Designing a minibinder for cytochrome c6

The starting design is a 67-residue minibinder that lays two helices against a surface of cytochrome c6 made mostly of loops.

Starting design: MERLRREYRRNLQRMRRAAIRFEIEEEEEEGLEPEERERRRQRRQEEIQRLIEEFIALRQQLIQLLR

Target: MRLLFAFFIICHIFTNNVQLTFAADLDAGEQIFSANCSACHANGNNAIMPDKTLKSDALSENKMNSIEAITNQVKNGKNAMPAFGGRLADEDIENVANYVLNKSENGW

A model of the two together, with the target as the first chain:
């Protein structure tokens, strides 16, 4: 009886921890992308610098294939891409970075 | 519709030319003091932000006409 309760408790704790690690909000990221990014980045493209797309090969080539790199560029801007730090909350920037990386890996 | 498409393309060309110029300026400015480099970078950000706002407005007008 005590071993059964311990197993059940461990299972509940383990499953709860797994769900917490998947708390990235891709729906929020998509809405942020649609509102702030899609004018220039529709379908993972780049209207201003056509070679610097958001597709997997371009992100890898430009060393932009990580949440940290995408977050830093969205926050600080680069070249003709404006900075969104101070206009978007840090959480919103992380959500859109997760959306971009997810779309690059799964297809735009 | 044709006037709006011309304005859209013209604005897009301005943004693309600005992006090329920004790359050249950023490379040429590597020898400047960090404070001056940041001031020039901020002026470039302000320029492109105005062009992007116009681009978004033109794009929205074009989308409305296609519905």
């Amino acid at each position: 009886m005590r071993l059964l309760f311990a197993f059940f408790i461990i299972c509940h704790i383990f499953t709860n921890n797994v769900q917490l690690t998947f708390a990235a909000d891709l729906d929020a990221g998509e809405q942020i992308f649609s509102a702030n990014c899609s004018a220039c980045h529709a379908n993972g493209n780049n209207a201003i610098m056509p070679d610097k797309t958001l597709k997997s090969d371009a992100l890898s080539e430009n060393k932009m294939n990580s949440i940290e790199a995408i977050t830093n560029q969205v926050k600080n801007g680069k070249n003709a891409m404006p900075a969104f730090g101070g206009r978007l909350a840090d959480e919103d920037i992380e959500n859109v970075a997760n959306y971009v990386l997810n779309k690059s890996e799964n297809g735009w | 519709m044709e006037r709006l498409r011309r304005e859209y393309r013209r604005n897009l060309q301005r943004m693309r030319r600005a992006a090329i110029r920004f790359e050249i300026e950023e490379e040429e400015e590597e020898g400047l003091e960090p404070e001056e480099r940041e001031r020039r970078r901020q002026r470039r950000q302000e320029e492109i932000q105005r062009l992007i706002e116009e681009f978004i407005a033109l794009r929205q007008q074009l989308i409305q006409l296609l519905r």

Binder helix 1 lies along target Ala47 to Met49 and reaches Asn79 and Ala80. Helix 2 runs past target Pro82 and Arg87 toward Ala39 and Cys40. All structures and binding changes here are computed, not measured. Each step mutates the working design, the best one so far.

Step 1. Binder Leu12, Met15 and Arg59 rest against target Ala47, Ile48 and Ala39, respectively. Would L12V+M15L+R59M make the complex more or less stable? Result: Much less stable, by prediction. The binder can no longer be placed reliably, so no contacts show which mutation is responsible.

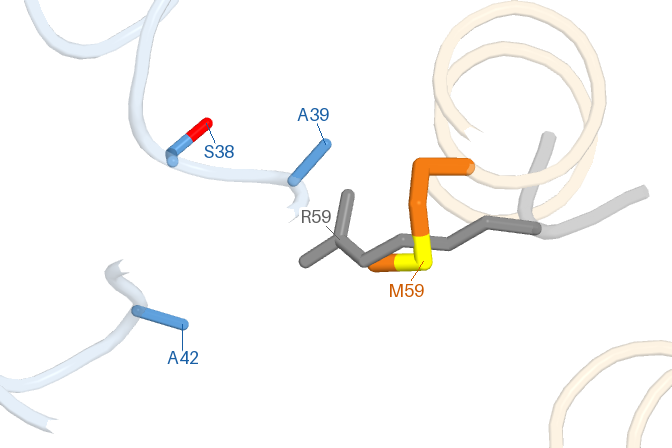
R59M near target Ser38, Ala39 and Ala42, with the old side chain gray, the new one orange and target residues blue. Each close-up shows one of several predicted models, with close polar atoms joined by dashes; the text goes by what most predictions agree on, which may be fewer bonds.

Step 2. Binder Glu23 forms a salt bridge with target Lys52, while Ile52 and Phe55 touch target Pro82 and Cys40. Is E23K+I52L+F55Y an improvement? Result: No, it is a predicted step backward. Leu52 keeps the proline contact and Tyr55 adds a hydrogen bond to the target Ala39 backbone, but Lys23 only grazes target Asn79. The lost salt bridge may contribute, though it is not tested alone.

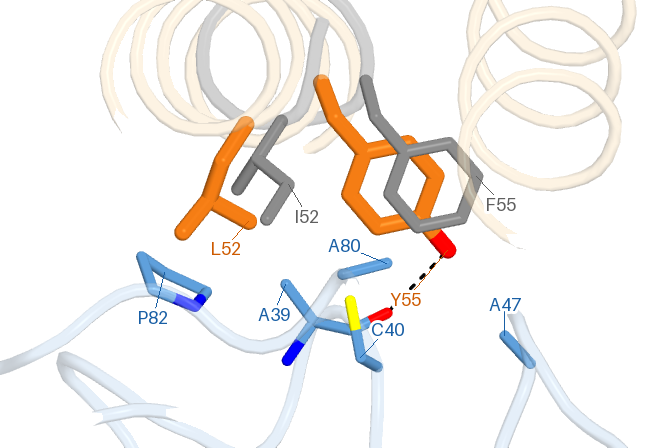
F55Y and I52L near target Ala39, Cys40 and Pro82.

Step 3. Binder Ile52 sits on target Pro82, and Phe55 on target Cys40. With I52H+F55A, would binding remain the same? Result: No, it is predicted to increase, and this becomes the working design. His52 hydrogen-bonds to the target Asn36 backbone and touches target Pro82 and Phe84. Ala55 only brushes target Ala39, while binder Met15 now reaches target Cys40 and binder Tyr8 bonds to the Ala39 backbone. A ring that both packs and hydrogen-bonds may suit this spot, and losing phenylalanine may let helix 1 settle closer, but the effects cannot be separated.

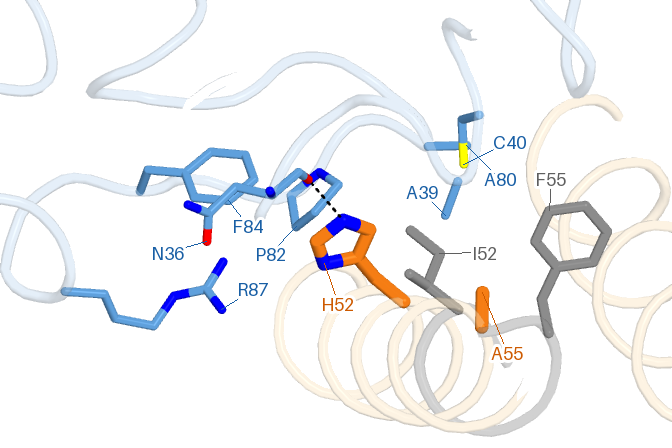
I52H and F55A near target Asn36, Ala39, Cys40, Pro82 and Phe84.

Step 4. Binder Ala19 makes a backbone hydrogen bond to target Asn79. Would A19V make the complex more or less stable? Result: Far less stable in the prediction, which finds no dependable binding position. With the backbone so near the target, there is probably no room for a branched side chain.

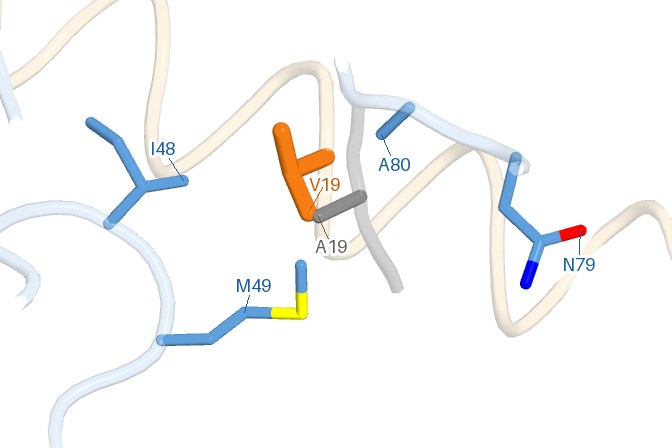
A19V near target Ile48, Met49, Asn79 and Ala80.

Step 5. Binder Tyr8 and Arg16 hydrogen-bond to the target backbone at Ala39 and Ala47, and binder Ile48 touches target Ala80 and Pro82. Does Y8D+R16F+I48V improve on the working design? Result: No, predicted binding is much weaker. Val48 keeps the same partners, but Asp8 makes no lasting contact and Phe16 only skims target Ile48. The lost hydrogen bonds are a plausible cause, although no single mutation can be blamed.

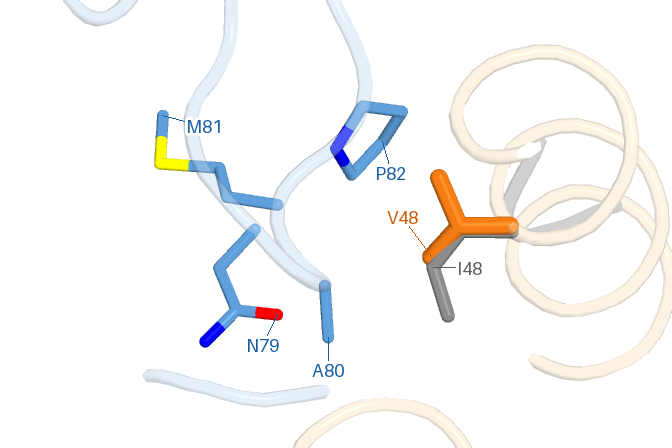
I48V near target Asn79, Ala80, Met81 and Pro82.

Step 6. Binder Met15 lies against target Cys40 and Ile48. If M15Q were the only difference, would binding remain the same? Result: No, it is expected to decrease. Gln15 keeps target Ile48 but loses Cys40. Glutamine is similar in length to methionine, so its polar amide is probably a poorer match for this nonpolar patch.

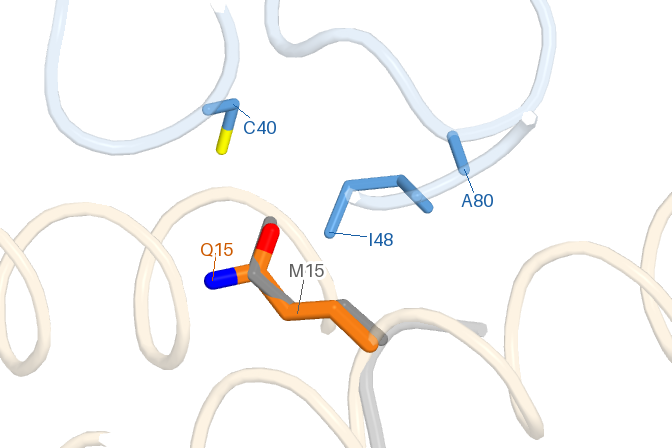
M15Q near target Cys40, Ile48 and Ala80.

Step 7. Binder Ile48 touches target Ala80 and Pro82. Would I48L make the complex more or less stable? Result: The modelled complex is much less stable. Leu48 loses Pro82, binder Phe22 comes off target Asn79 and Ala80, and binder Gln45 loses its bond to the target Met81 backbone. Leucine and isoleucine are the same size, so the different branching seems to disturb the surrounding fit.

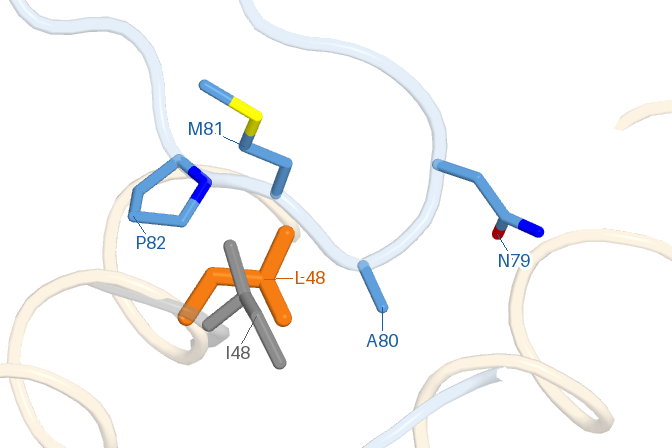
I48L near target Asn79, Ala80, Met81 and Pro82.

Step 8. Binder Phe22 covers target Asn79 and Ala80, and binder Ile48 covers target Ala80 and Pro82. Is F22M+I48A an improvement? Result: No, predicted binding falls. Both new residues keep those partners. Elsewhere, binder Glu23 regains its salt bridge with target Lys52, and binder Arg59 loses a hydrogen bond to target Ser38. The smaller side chains may simply bury less surface.

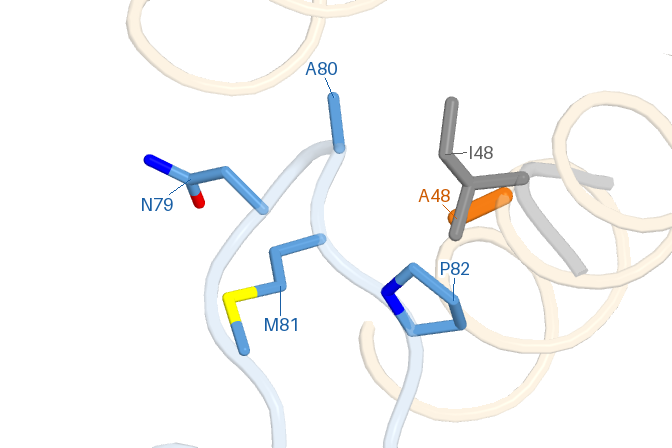
I48A near target Asn79, Ala80, Met81 and Pro82.

Step 9. Binder Met15 touches target Cys40 and Ile48, His52 engages target Asn36, Pro82 and Phe84, and Glu53 pairs with target Arg87. With M15L+H52T+E53K, would binding remain the same? Result: No, it is predicted to drop sharply. Leu15 loses Cys40, Thr52 keeps only Pro82, and Lys53 hardly meets Arg87. Binder Arg16 and Gln45 also lose hydrogen bonds to the target backbone. Shorter reach at positions 15 and 52 and charge repulsion at 53 could all contribute.

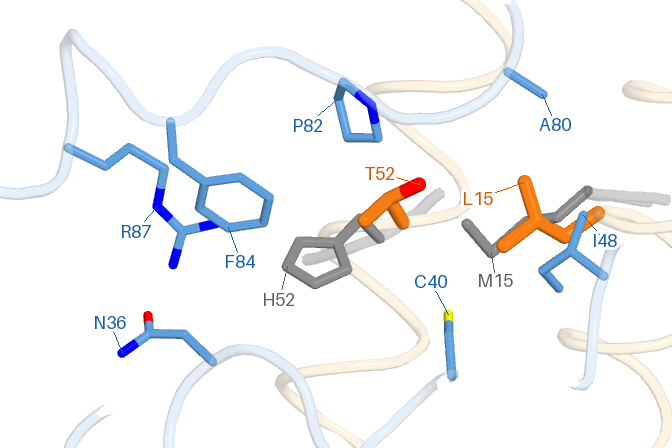
H52T and M15L near target Asn36, Cys40, Ile48, Pro82 and Phe84.

Step 10. Binder Glu53 forms a salt bridge with target Arg87. Would E53Q make the complex more or less stable? Result: About equally stable, by prediction, and the mutation is not kept. Gln53 makes only glancing contact with Arg87, which suggests the salt bridge adds little here.

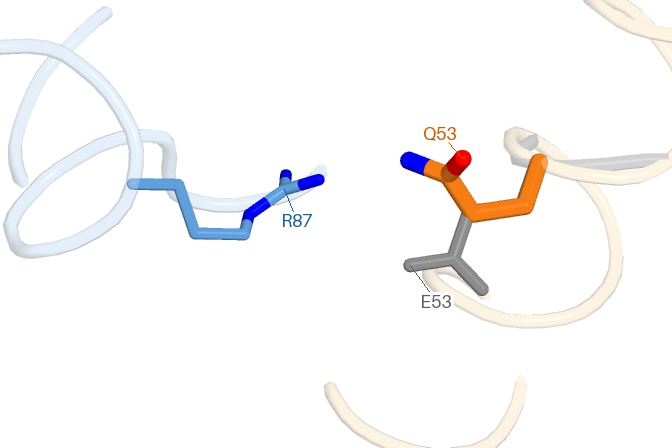
E53Q near target Arg87.

Step 11. Binder Ala19 makes its backbone bond to target Asn79, while Arg59 hydrogen-bonds to target Ser38 and touches Ala39. Is A19I+R59I an improvement? Result: No, it is a large predicted setback, with no trustworthy placement of the binder. Crowding at position 19 would agree with step 4, though R59I may also play a part.

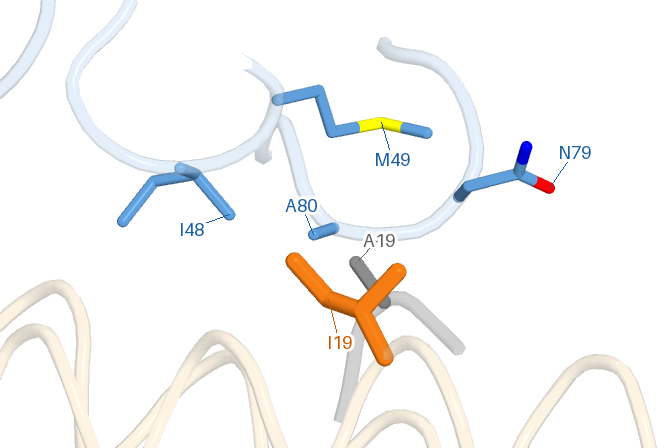
A19I near target Ile48, Met49, Asn79 and Ala80.

Step 12. Binder Arg59 lies across target Ser38 and Ala39, hydrogen-bonding to the serine. If R59Y were the only difference, would binding remain the same? Result: No, it is predicted to increase, and R59Y joins the working design. Tyr59 rests on the same residues without the hydrogen bond. A flat ring may cover these small side chains better than flexible, charged arginine does.

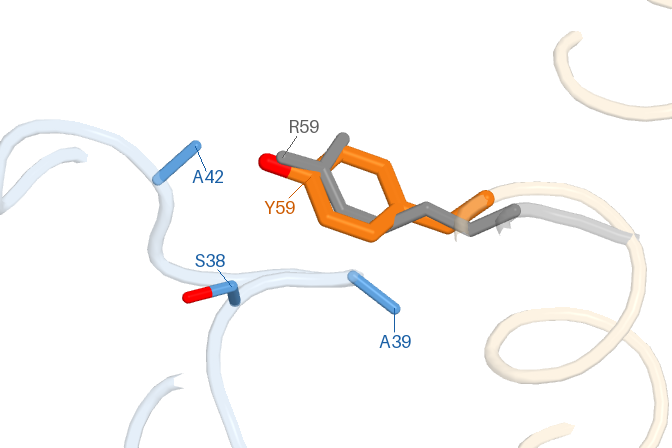
R59Y near target Ser38, Ala39 and Ala42.

Step 13. Binder Ala19 bonds through its backbone to target Asn79, and Tyr59 covers target Ser38 and Ala39. Would A19F+Y59F make the complex more or less stable? Result: Far less stable, as computed. Phe59 keeps those contacts and adds target Ala42. Phe19 touches target Met49, Asn79 and Ala80 but loses the backbone bond, while binder Phe22 loses target Ala80 and binder Gln45 loses target Met81 and Pro82. Bulk at position 19 probably pushes this loop away, although Y59F is not tested alone.

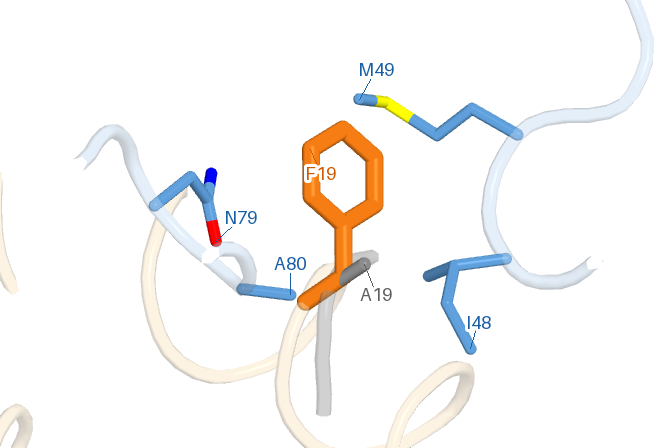
A19F near target Ile48, Met49, Asn79 and Ala80.

Step 14. Binder Gln45 bonds to the target backbone at Met81 and Ala83 and touches Pro82. Binder Glu53 now lacks a consistent partner, and Ile56 grazes target Ala35, Asn36 and Ala39. Is Q45N+E53D+I56V an improvement? Result: Yes, predicted binding improves, and all three mutations are carried forward. Asn45 keeps the Ala83 bond, Asp53 forms a salt bridge with target Arg87, and Val56 stays in light contact. Binder Gln49 gains contact with Pro82 and a bond to the Ala83 backbone. Together, the shorter side chains may let helix 2 sit closer.

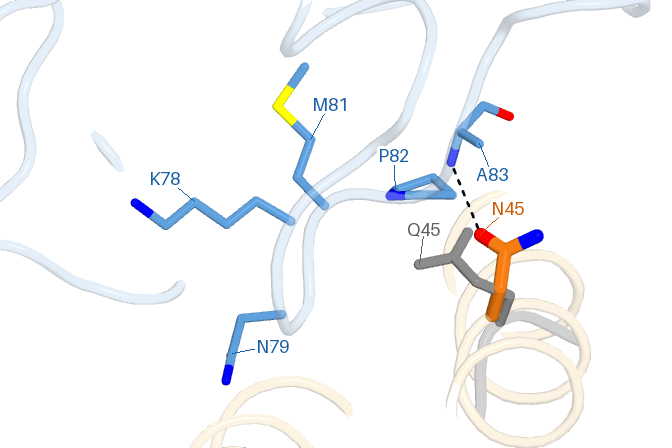
Q45N near target Met81, Pro82 and Ala83.

Step 15. Binder Arg16 bonds to the target Ala47 backbone, Glu26 brushes target Asn79, and Asp53 pairs with target Arg87. With R16Y+E26Y+D53E, would binding remain the same? Result: No, it is expected to decrease. Glu53 keeps the salt bridge, Tyr26 finds no lasting partner, and Tyr16 lies on target Ile48 and Met49 without the hydrogen bond. Binder Leu12, Ala19 and Phe22 each lose an earlier contact, suggesting that helix 1 shifts unfavorably.

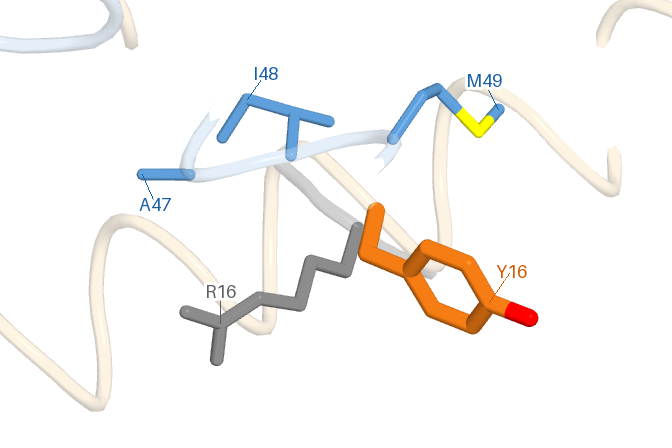
R16Y near target Ala47, Ile48 and Met49.

Step 16. Binder Tyr8 bonds to the target Ala39 backbone, and Glu33, in the binder's loop, has no regular target partner. Binder Gln49 bonds to the target Ala83 backbone and touches Pro82 and Arg87. Would Y8F+E33S+Q49M make the complex more or less stable? Result: About equally stable in the prediction, so the working design stands. Phe8 still touches Ala39, Met49 still touches Pro82 and Arg87, and Ser33 stays unengaged. The hydrogen bonds at 8 and 49 vanish, as does the one from binder His52 to target Asn36. Nonpolar packing may make up for them.

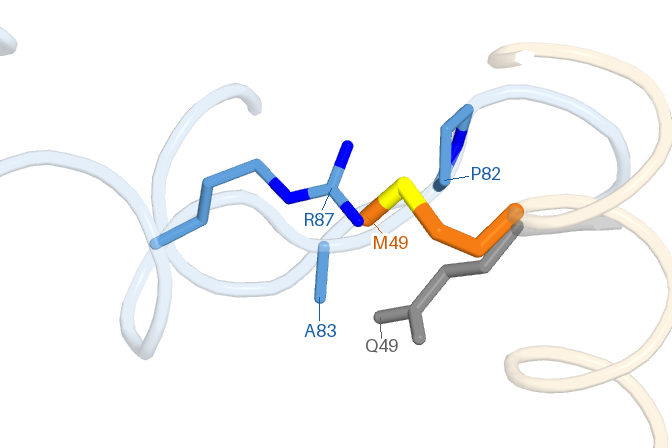
Q49M near target Pro82, Ala83 and Arg87.

The best design is the one from step 14, which carries Q45N+I52H+E53D+F55A+I56V+R59Y. It is predicted to bind far better than the start, with a confidently modelled interface.

Final design: MERLRREYRRNLQRMRRAAIRFEIEEEEEEGLEPEERERRRQRRNEEIQRLHDEAVALYQQLIQLLR

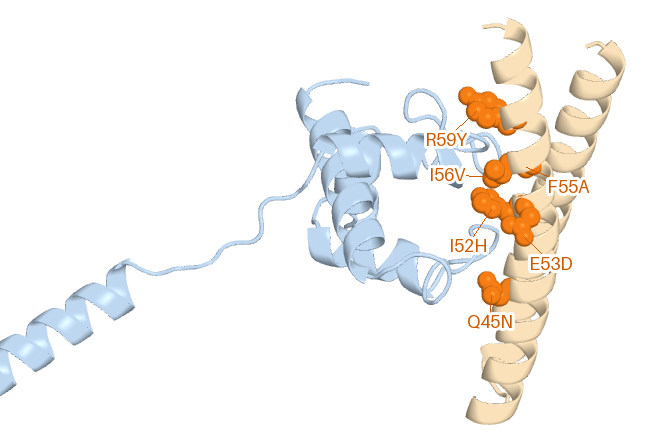
The final complex, with the target pale blue, the binder pale orange and side chains that differ from the start as orange spheres.

Against this target, the predictions favor a close fit to the loops, with hydrogen bonds to their exposed backbone. On binder helix 1, that means small Ala19 beside target Asn79, long nonpolar Met15 across target Cys40 and Ile48, and probably Arg16 reaching the target Ala47 backbone and Phe22 covering target Ala80. On helix 2, they favor isoleucine at 48 against target Ala80 and Pro82, His52 by target Asn36 and Phe84 in combination with small Ala55, and a tyrosine ring at 59 over target Ser38 and Ala39. The shorter binder residues Asn45, Asp53 and Val56 are favored as a group.

Binder positions 8 and 49 appear to accept nonpolar residues of similar size, and the negative charge at 53 is dispensable where tested alone. The predictions argue against enlarging Ala19, putting a polar amide at 15 or changing the branching at 48. Less certainly, because these come with other mutations, they also disfavor an aromatic ring at 16 and a smaller side chain at 48.